Designing a minibinder for an Anaerofustis acyl-CoA thioester hydrolase

The target is an acyl-CoA thioester hydrolase of the YbgC/YbaW family from Anaerofustis. Its site consists of an exposed strand, a neighbouring helix and nearby loops.

Target sequence: MKDYEHKARYHETDKMGIIHHSNYIKWYEDARINFMDILGISYKKMEEAQIISPVLEVRSEYKNMVYFDDTVIIHVDIVKYNGIRLELKYIITNKESGEIVNIGYSKHCFLHNGKIINLKKHAPNFHEMFLNASKSI

Starting minibinder, 85 residues: GKTYKLVLRYKGNIIAEFEFDEDGNPISVRFKADFFDDDDEVDFAAALKEAKSNDFEIEAADDGISEEFFKKAKEEVKVFLKLFQ

The predicted pose of the binder on its target:
């Protein structure tokens, strides 16, 4: 699986050229969208099936600074999937040095018409794709 | 190293916990939306976008935090909060 790459942009930095800590949450979102696209269960496909997957929780752990024009690699893992809940881990490394700069976690559910659903029953094709991806780690 | 914690409350519920080092740099944040899942329906981002400024409280979770440190850390929390509004 190809990891997501992001080049740190000037508008994401403070006056000293250091990436502001809040931007990592947005980087998780970008990486998650890319990850879902690779799996074939894009947010667009889920939306067409009238399924949304809100973020219930996010956690970010800041290990090393990222500077303007650094490139980071974001690796996304499924750490839990049971049809009702999806939990992801994000490992962000500096592409050049290989150092871990950030570790993130997010938790999600699945909604149809505003109600929590189990993908195993409601969308078995999506369920099998998530299940298979969770086993390939 | 000694760390200091701040919490962000929304209508009395802790929705984020921030940890800072001795110099006021963020070490970690945990942002939680599961307090708002009453009836199988959750849209945390939409709830935050509708929230008023007086619905939030930022408080020190540790004793011994200087006023200057707390003031600096509060601004970091406010910047973080704006990303979700």

All structures and binding effects described here come from computation, and none has been measured.

At the start, the binder's third strand and the loop after it pair with the target's strand through backbone hydrogen bonds to Leu56, Val58, Ser60 and Tyr62. The binder's second helix rests against target His20, Ser22 and Ile25. Each round edits the current lead, meaning the best binder so far, and is compared with it.

What does D40E+F80R do to the starting design? It ranks worse and is dropped. Binder Phe80, in the second helix, lies against target Ser22 and Ile25, while loop residue Asp40 only grazes target Ile116. The variant cannot be placed reliably, so its contacts are unknown, but a charged arginine plausibly suits the nonpolar target Ile25 less well than an aromatic ring does.

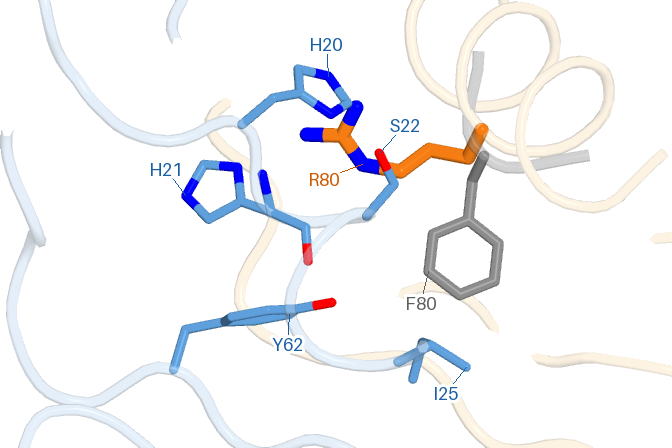
F80R is overlaid on the earlier pose, with the old side chain gray, the new one orange and target residues, including Ser22 and Ile25, blue. Only one of the repeated predictions is pictured each time, with dashes for its possible hydrogen bonds; the description keeps to bonds found in a majority of the models.

How does V29T+F31L+L83I fare? It ranks better and becomes the current lead. On the binder's strand, Thr29 keeps the backbone bond to target Ser60 and adds a hydrogen bond to Tyr62, offering a hydroxyl within a valine-like shape. Binder Leu31 stays bonded to target Val58 but shifts its packing to Ile25. In the helix, Ile83 retains target Ser22 and loses a backbone bond to Lys26. The added hydrogen bond may contribute, though no edit is tested alone.

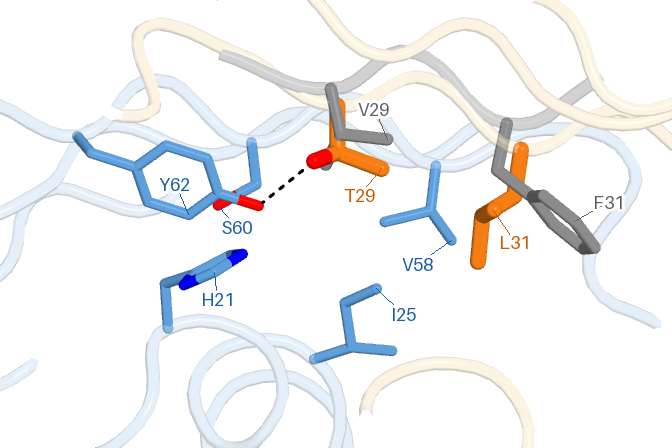
V29T and F31L appear with target Ile25, Val58, Ser60 and Tyr62.

What follows from R30N+F80L? The pair is expected to reduce affinity sharply. Binder Arg30, on the pairing strand, forms a salt bridge with target Glu57 that neutral asparagine cannot make. Leucine also offers less surface than binder Phe80 for covering target His21, Ser22 and Ile25. Either loss could matter, but no dependable pose emerges.

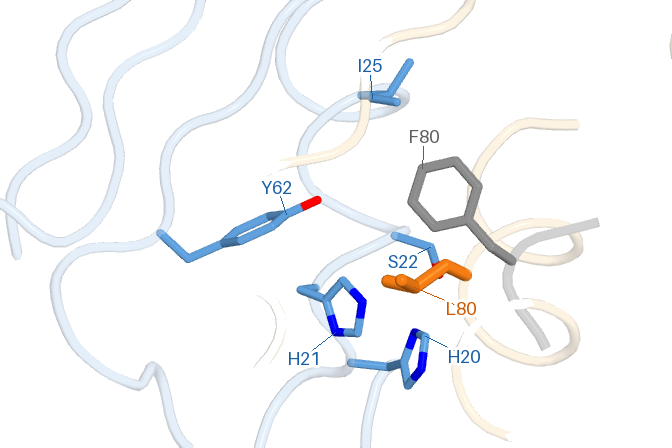
F80L is laid onto the earlier pose beside target His21, Ser22 and Ile25.

Where does K32R+V79E leave the design? The modelled interface improves, and both edits are carried forward. Binder Arg32 leans on target Glu57 as lysine did, and Glu79 takes over valine's contact from the helix to target His20. Binder Phe84 loses touch with target Ile25. Glutamate may suit a polar histidine better, but the contacts do not clearly explain the gain.

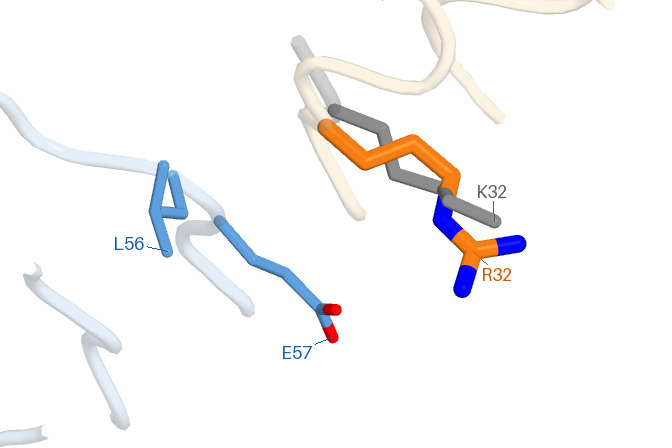
K32R is shown with target Leu56 and Glu57.

What about R32I+E79K at the same positions? This variant ranks far worse and has no trustworthy pose. Isoleucine removes the positive charge beside target Glu57, and lysine reverses the charge beside target His20. A poorer electrostatic match is a reasonable inference.

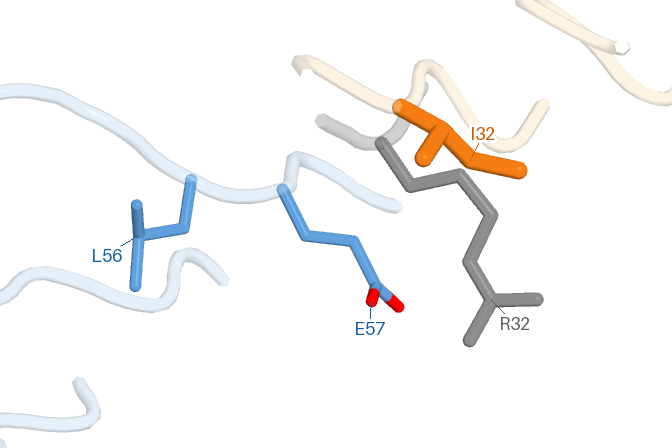
R32I is drawn beside target Leu56 and Glu57.

How do the loop edits P26L+F36A+E41A compare? They rank about the same, so the current lead stays. Binder Leu26 touches target His21 and Tyr62 as proline did, while the alanines give up packing against target Leu56 and Gly114. The binder shifts, gaining contacts that include a salt bridge from its Asp38 to target Arg85, but its second helix loses packing against target His20, Ile25 and Lys26. These changes may cancel out.

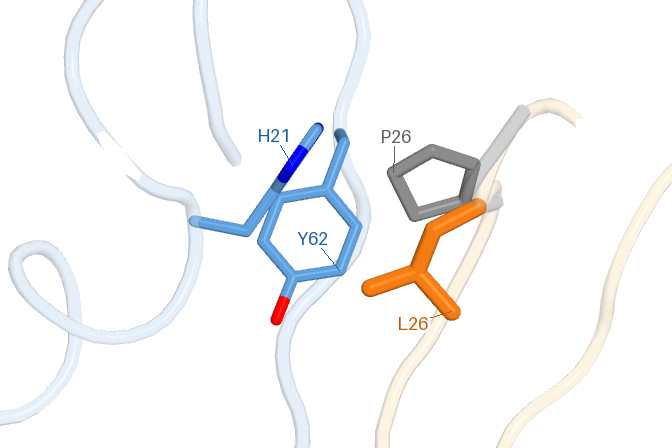
P26L appears with target His21 and Tyr62.

What is the effect of P26M+I83K? It is expected to hurt badly. In the current lead, Pro26 sits against target His21 and Tyr62, and Ile83 against target Ser22 and Lys26. The variant's placement is uncertain, but methionine may loosen the loop, and the new lysine may repel target Lys26.

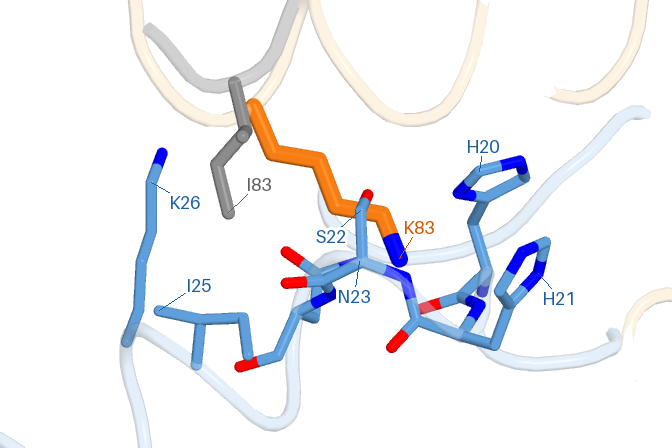
I83K is superimposed on the earlier pose near target Ser22, Ile25 and Lys26.

How does the strand take I27V+T29M? The design ranks worse. Backbone bonds to target Tyr62 and Ser60 survive, and binder Met29 reaches target Ile25 while still touching Tyr62. However, threonine's hydrogen bond to that tyrosine disappears, and the added nonpolar contact may not make up for it.

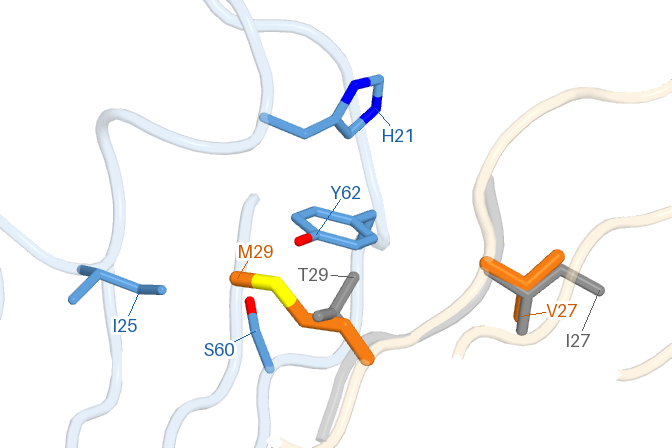
T29M and I27V are shown with target Ile25, Ser60 and Tyr62.

What comes of A16G+F44V? The pair is expected to enhance affinity greatly and becomes the current lead. In the binder's first helix, Phe44 simply rested on target Val55, whereas Val44 bonds to its backbone and touches both Val55 and Glu57. Binder Asp43 gains packing against target Pro54, and binder Leu31 against target Val58, although binder Asp34 now lies near the like-charged target Glu57. The smaller valine may let the backbones approach. Gly16, in the binder's second strand, makes no lasting contact but could act indirectly.

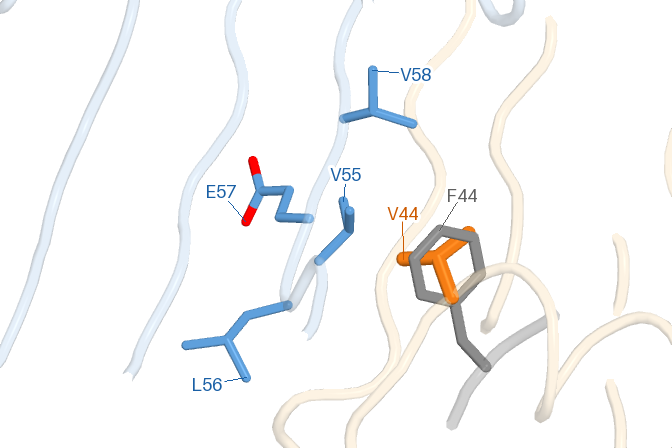
F44V is drawn with target Val55, Leu56, Glu57 and Val58.

What happens with P26L+I27L+E50I? The design ranks far worse and cannot be positioned with confidence. The edits replace binder Pro26 and Ile27, both in contact with target Tyr62, and Glu50, a first-helix residue with no stable target partner. Without new contacts, the cause remains open.

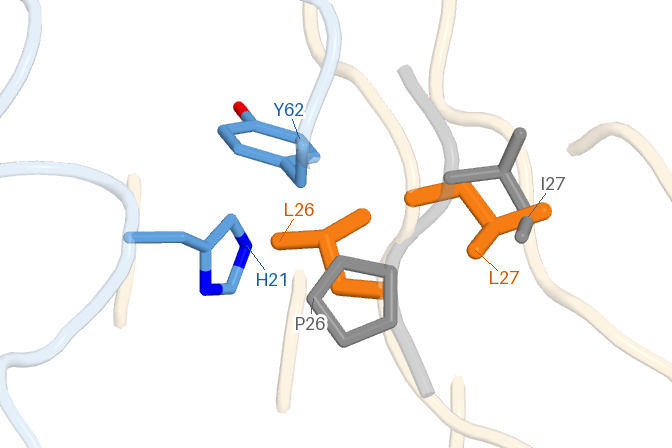
I27L and P26L are laid onto the earlier pose by target His21 and Tyr62.

How does P26F+T29A turn out? The modelled interface deteriorates severely. Binder Phe26 still meets target His21 and Tyr62, but binder Ala29 keeps only its backbone bond to target Ser60, having no hydroxyl to offer Tyr62. The pose moves, and binder Asp43 lets go of target Pro54 and Val55. Edits at one end of the strand seem to disturb the other end too.

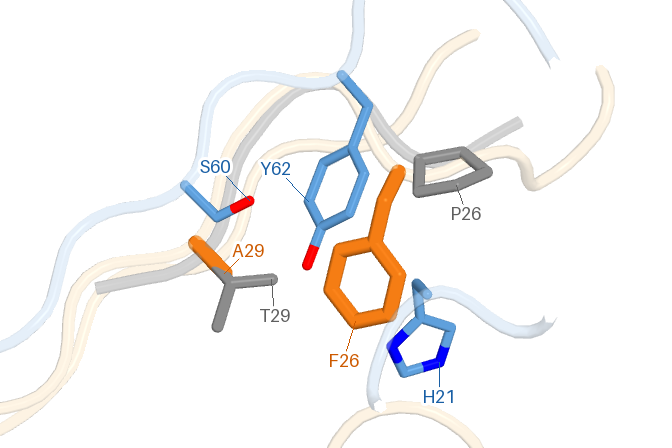
T29A and P26F appear beside target His21, Ser60 and Tyr62.

What does a round with I27L+V42L+K52L bring? It is expected to help, and all three edits join the current lead. Binder Leu42, in a loop, keeps valine's contact with target Leu56 and exchanges Pro54 for Leu111, perhaps because a longer side chain fits this nonpolar patch better. Binder Leu27 preserves the backbone bond to target Tyr62, and its neighbour Ser28 gains contact with target Glu61. Position 52, in the first helix, has no persistent target contact before or after.

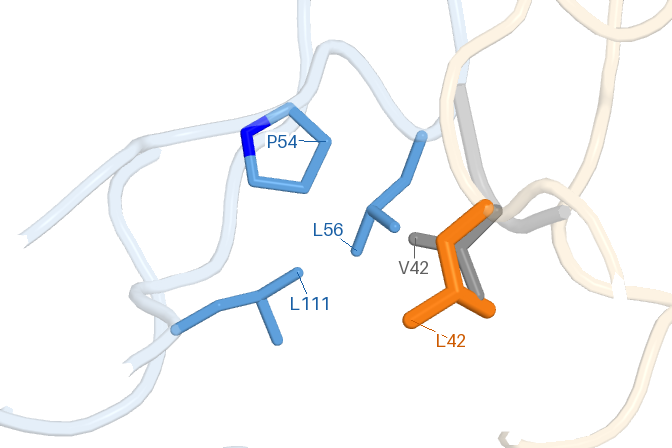
V42L is shown among target Pro54, Leu56 and Leu111.

Where does P26L+D37G rank? It ranks far worse. Binder Leu26 makes a backbone hydrogen bond to target Tyr62 but loses proline's packing against His21 and Tyr62. As the binder shifts, its Asp43 leaves target Pro54 and Val55, and its Glu79 leaves target His20. Binder position 37 has no steady partner either way, so glycine may act through loop flexibility.

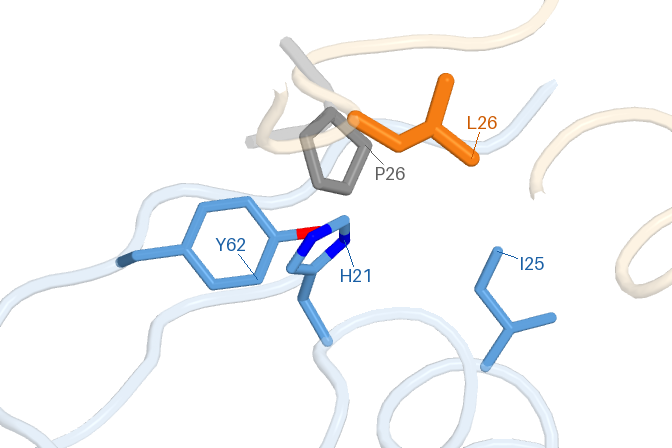
P26L is seen near target His21 and Tyr62, with the old binder laid onto the new pose.

And P26L+D37G+E50I? This combination is expected to hurt greatly and yields no reliable pose. It again removes the proline lying against target His21 and Tyr62, while the other edits alter residues without regular target contact. Adding a nonpolar residue to the first helix does not rescue the two loop edits.

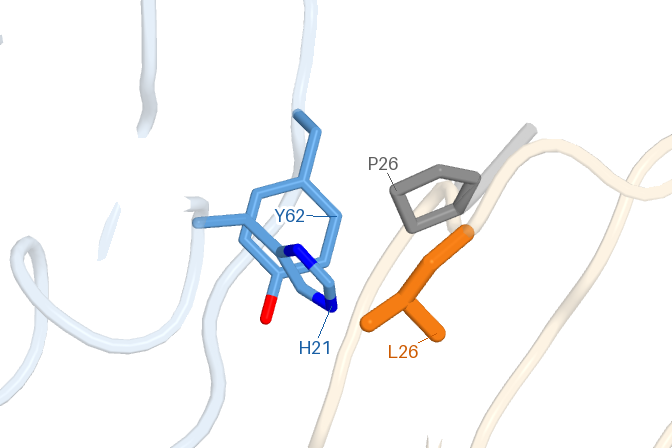
P26L is overlaid on the earlier pose with target His21 and Tyr62.

What does I15L+P26L+F36V do? It is expected to reduce affinity substantially. Neither binder Ile15, in the second strand, nor loop residue Phe36 consistently touches the target, and the variant's pose is unresolved. Losing binder Pro26 is a possible cause, although P26L is tolerated in one earlier combination, so context may matter.

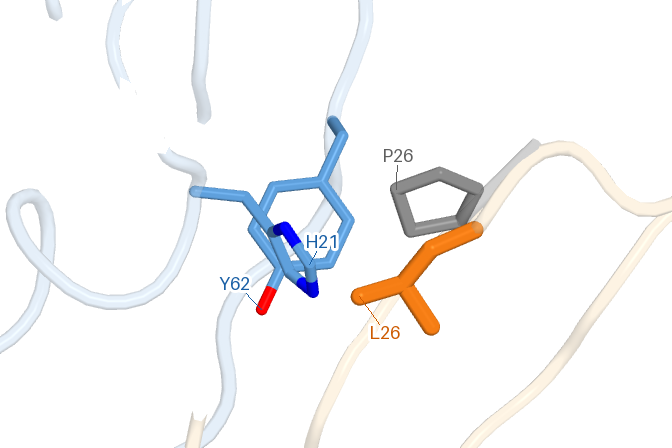
Target His21 and Tyr62 accompany P26L, superimposed on the earlier pose.

How does the design respond to T29Q+L31A+I83S? The modelled interface deteriorates sharply. Binder Gln29 loses the bonds to target Ser60 and Tyr62, and binder Ala31 pairs with target Leu56 instead of Val58. Binder Ser83 meets target Pro54, where isoleucine covered Ser22, Ile25 and Lys26. Shrinking two nonpolar side chains may remove packing that keeps the strands aligned.

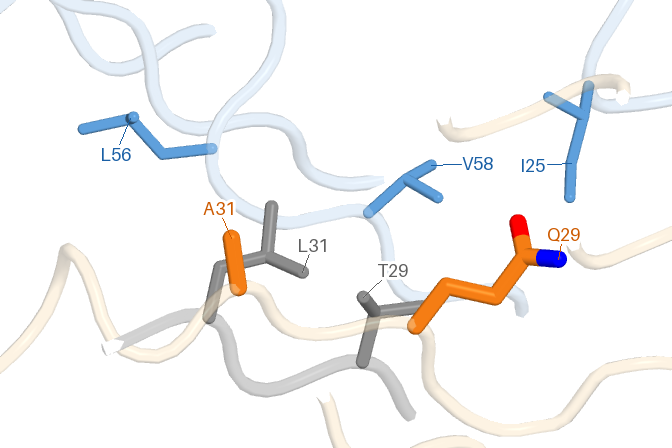
T29Q and L31A appear with target Ile25, Leu56 and Val58, the old binder laid onto the new pose.

What results from D34E+V44P? The design ranks worse, even though Glu34, in a binder loop, gains contact with target Leu56 and a salt bridge to Arg85. It remains near the negative target Glu57. Binder Pro44 loses the backbone bond to target Val55, plausibly because proline has no amide hydrogen to donate, and binder Asp43 also detaches from target Pro54 and Val55.

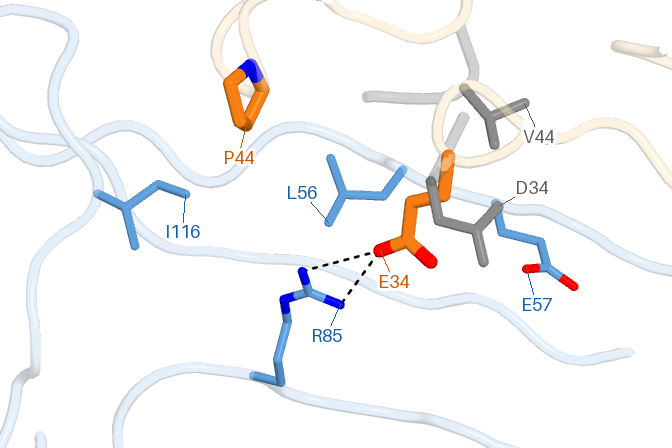
V44P and D34E are drawn with target Leu56, Glu57 and Arg85, the old binder laid onto the new pose.

How does T29I+R32K+D43E fare? It ranks far worse. Binder Ile29 touches target Tyr62 without hydrogen bonding to it, binder Lys32 lacks arginine's salt bridge to target Glu57, and binder Glu43 loses target Pro54 and Val55. The pose shifts, and the backbone bond from binder Val44 to target Val55 breaks. Precise side-chain geometry appears to matter even where charge is preserved.

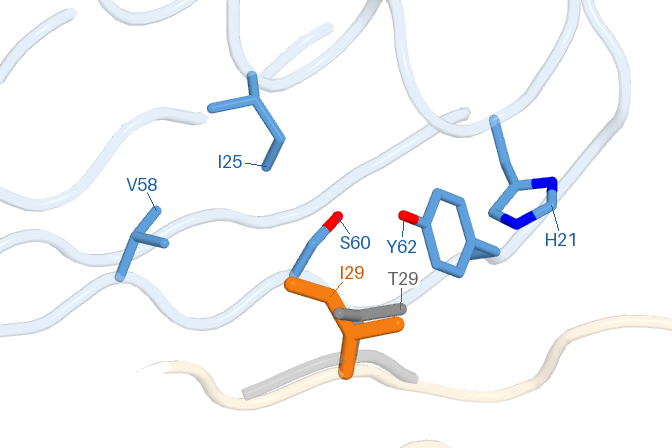
T29I is shown with target His21, Ser60 and Tyr62.

Which design is best overall? It is the one completed by I27L+V42L+K52L, which also carries V29T+F31L+L83I, K32R+V79E and A16G+F44V. It ranks far better than the start, and its interface is predicted with confidence.

Final sequence: GKTYKLVLRYKGNIIGEFEFDEDGNPLSTRLRADFFDDDDELDVAAALKEALSNDFEIEAADDGISEEFFKKAKEEVKEFLKIFQ

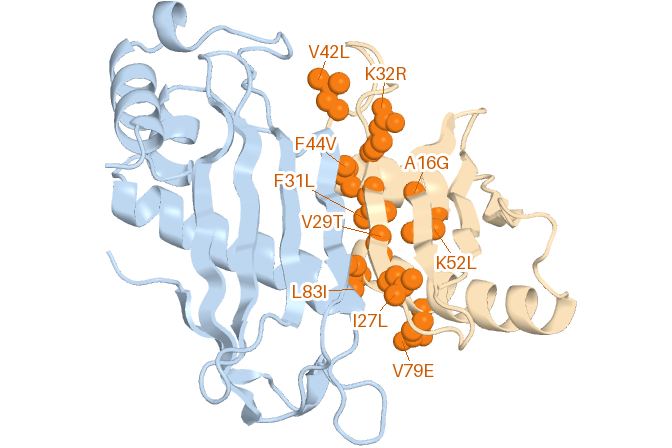
The final complex shows the target in pale blue and the binder in pale orange, with side chains that differ from the start as orange spheres.

What does this target want from a binder? The predictions favor backbone pairing from binder positions 27, 29, 31 and 33 to target Tyr62, Ser60, Val58 and Leu56, extended by binder Asp43 and Val44 bonding to target Val55. Along the binder's strand, they favor a small hydroxyl-bearing threonine at 29 for target Tyr62, leucine at 31 for target Val58, and arginines at 30 and 32 for target Glu57. Nonpolar packing surrounds this core: binder Pro26 meets target His21 and Tyr62, binder Leu42 meets target Leu56 and Leu111, and binder Phe80 and Ile83 cover the target's helix, with the acidic binder Glu79 beside target His20.

Because the edits come in groups, individual preferences remain inferences. The predictions generally disfavor replacing binder Pro26 or Thr29, putting positive charge at 79, 80 or 83, shrinking the final nonpolar side chains at 31, 80 or 83, and placing proline or a bulky ring at 44.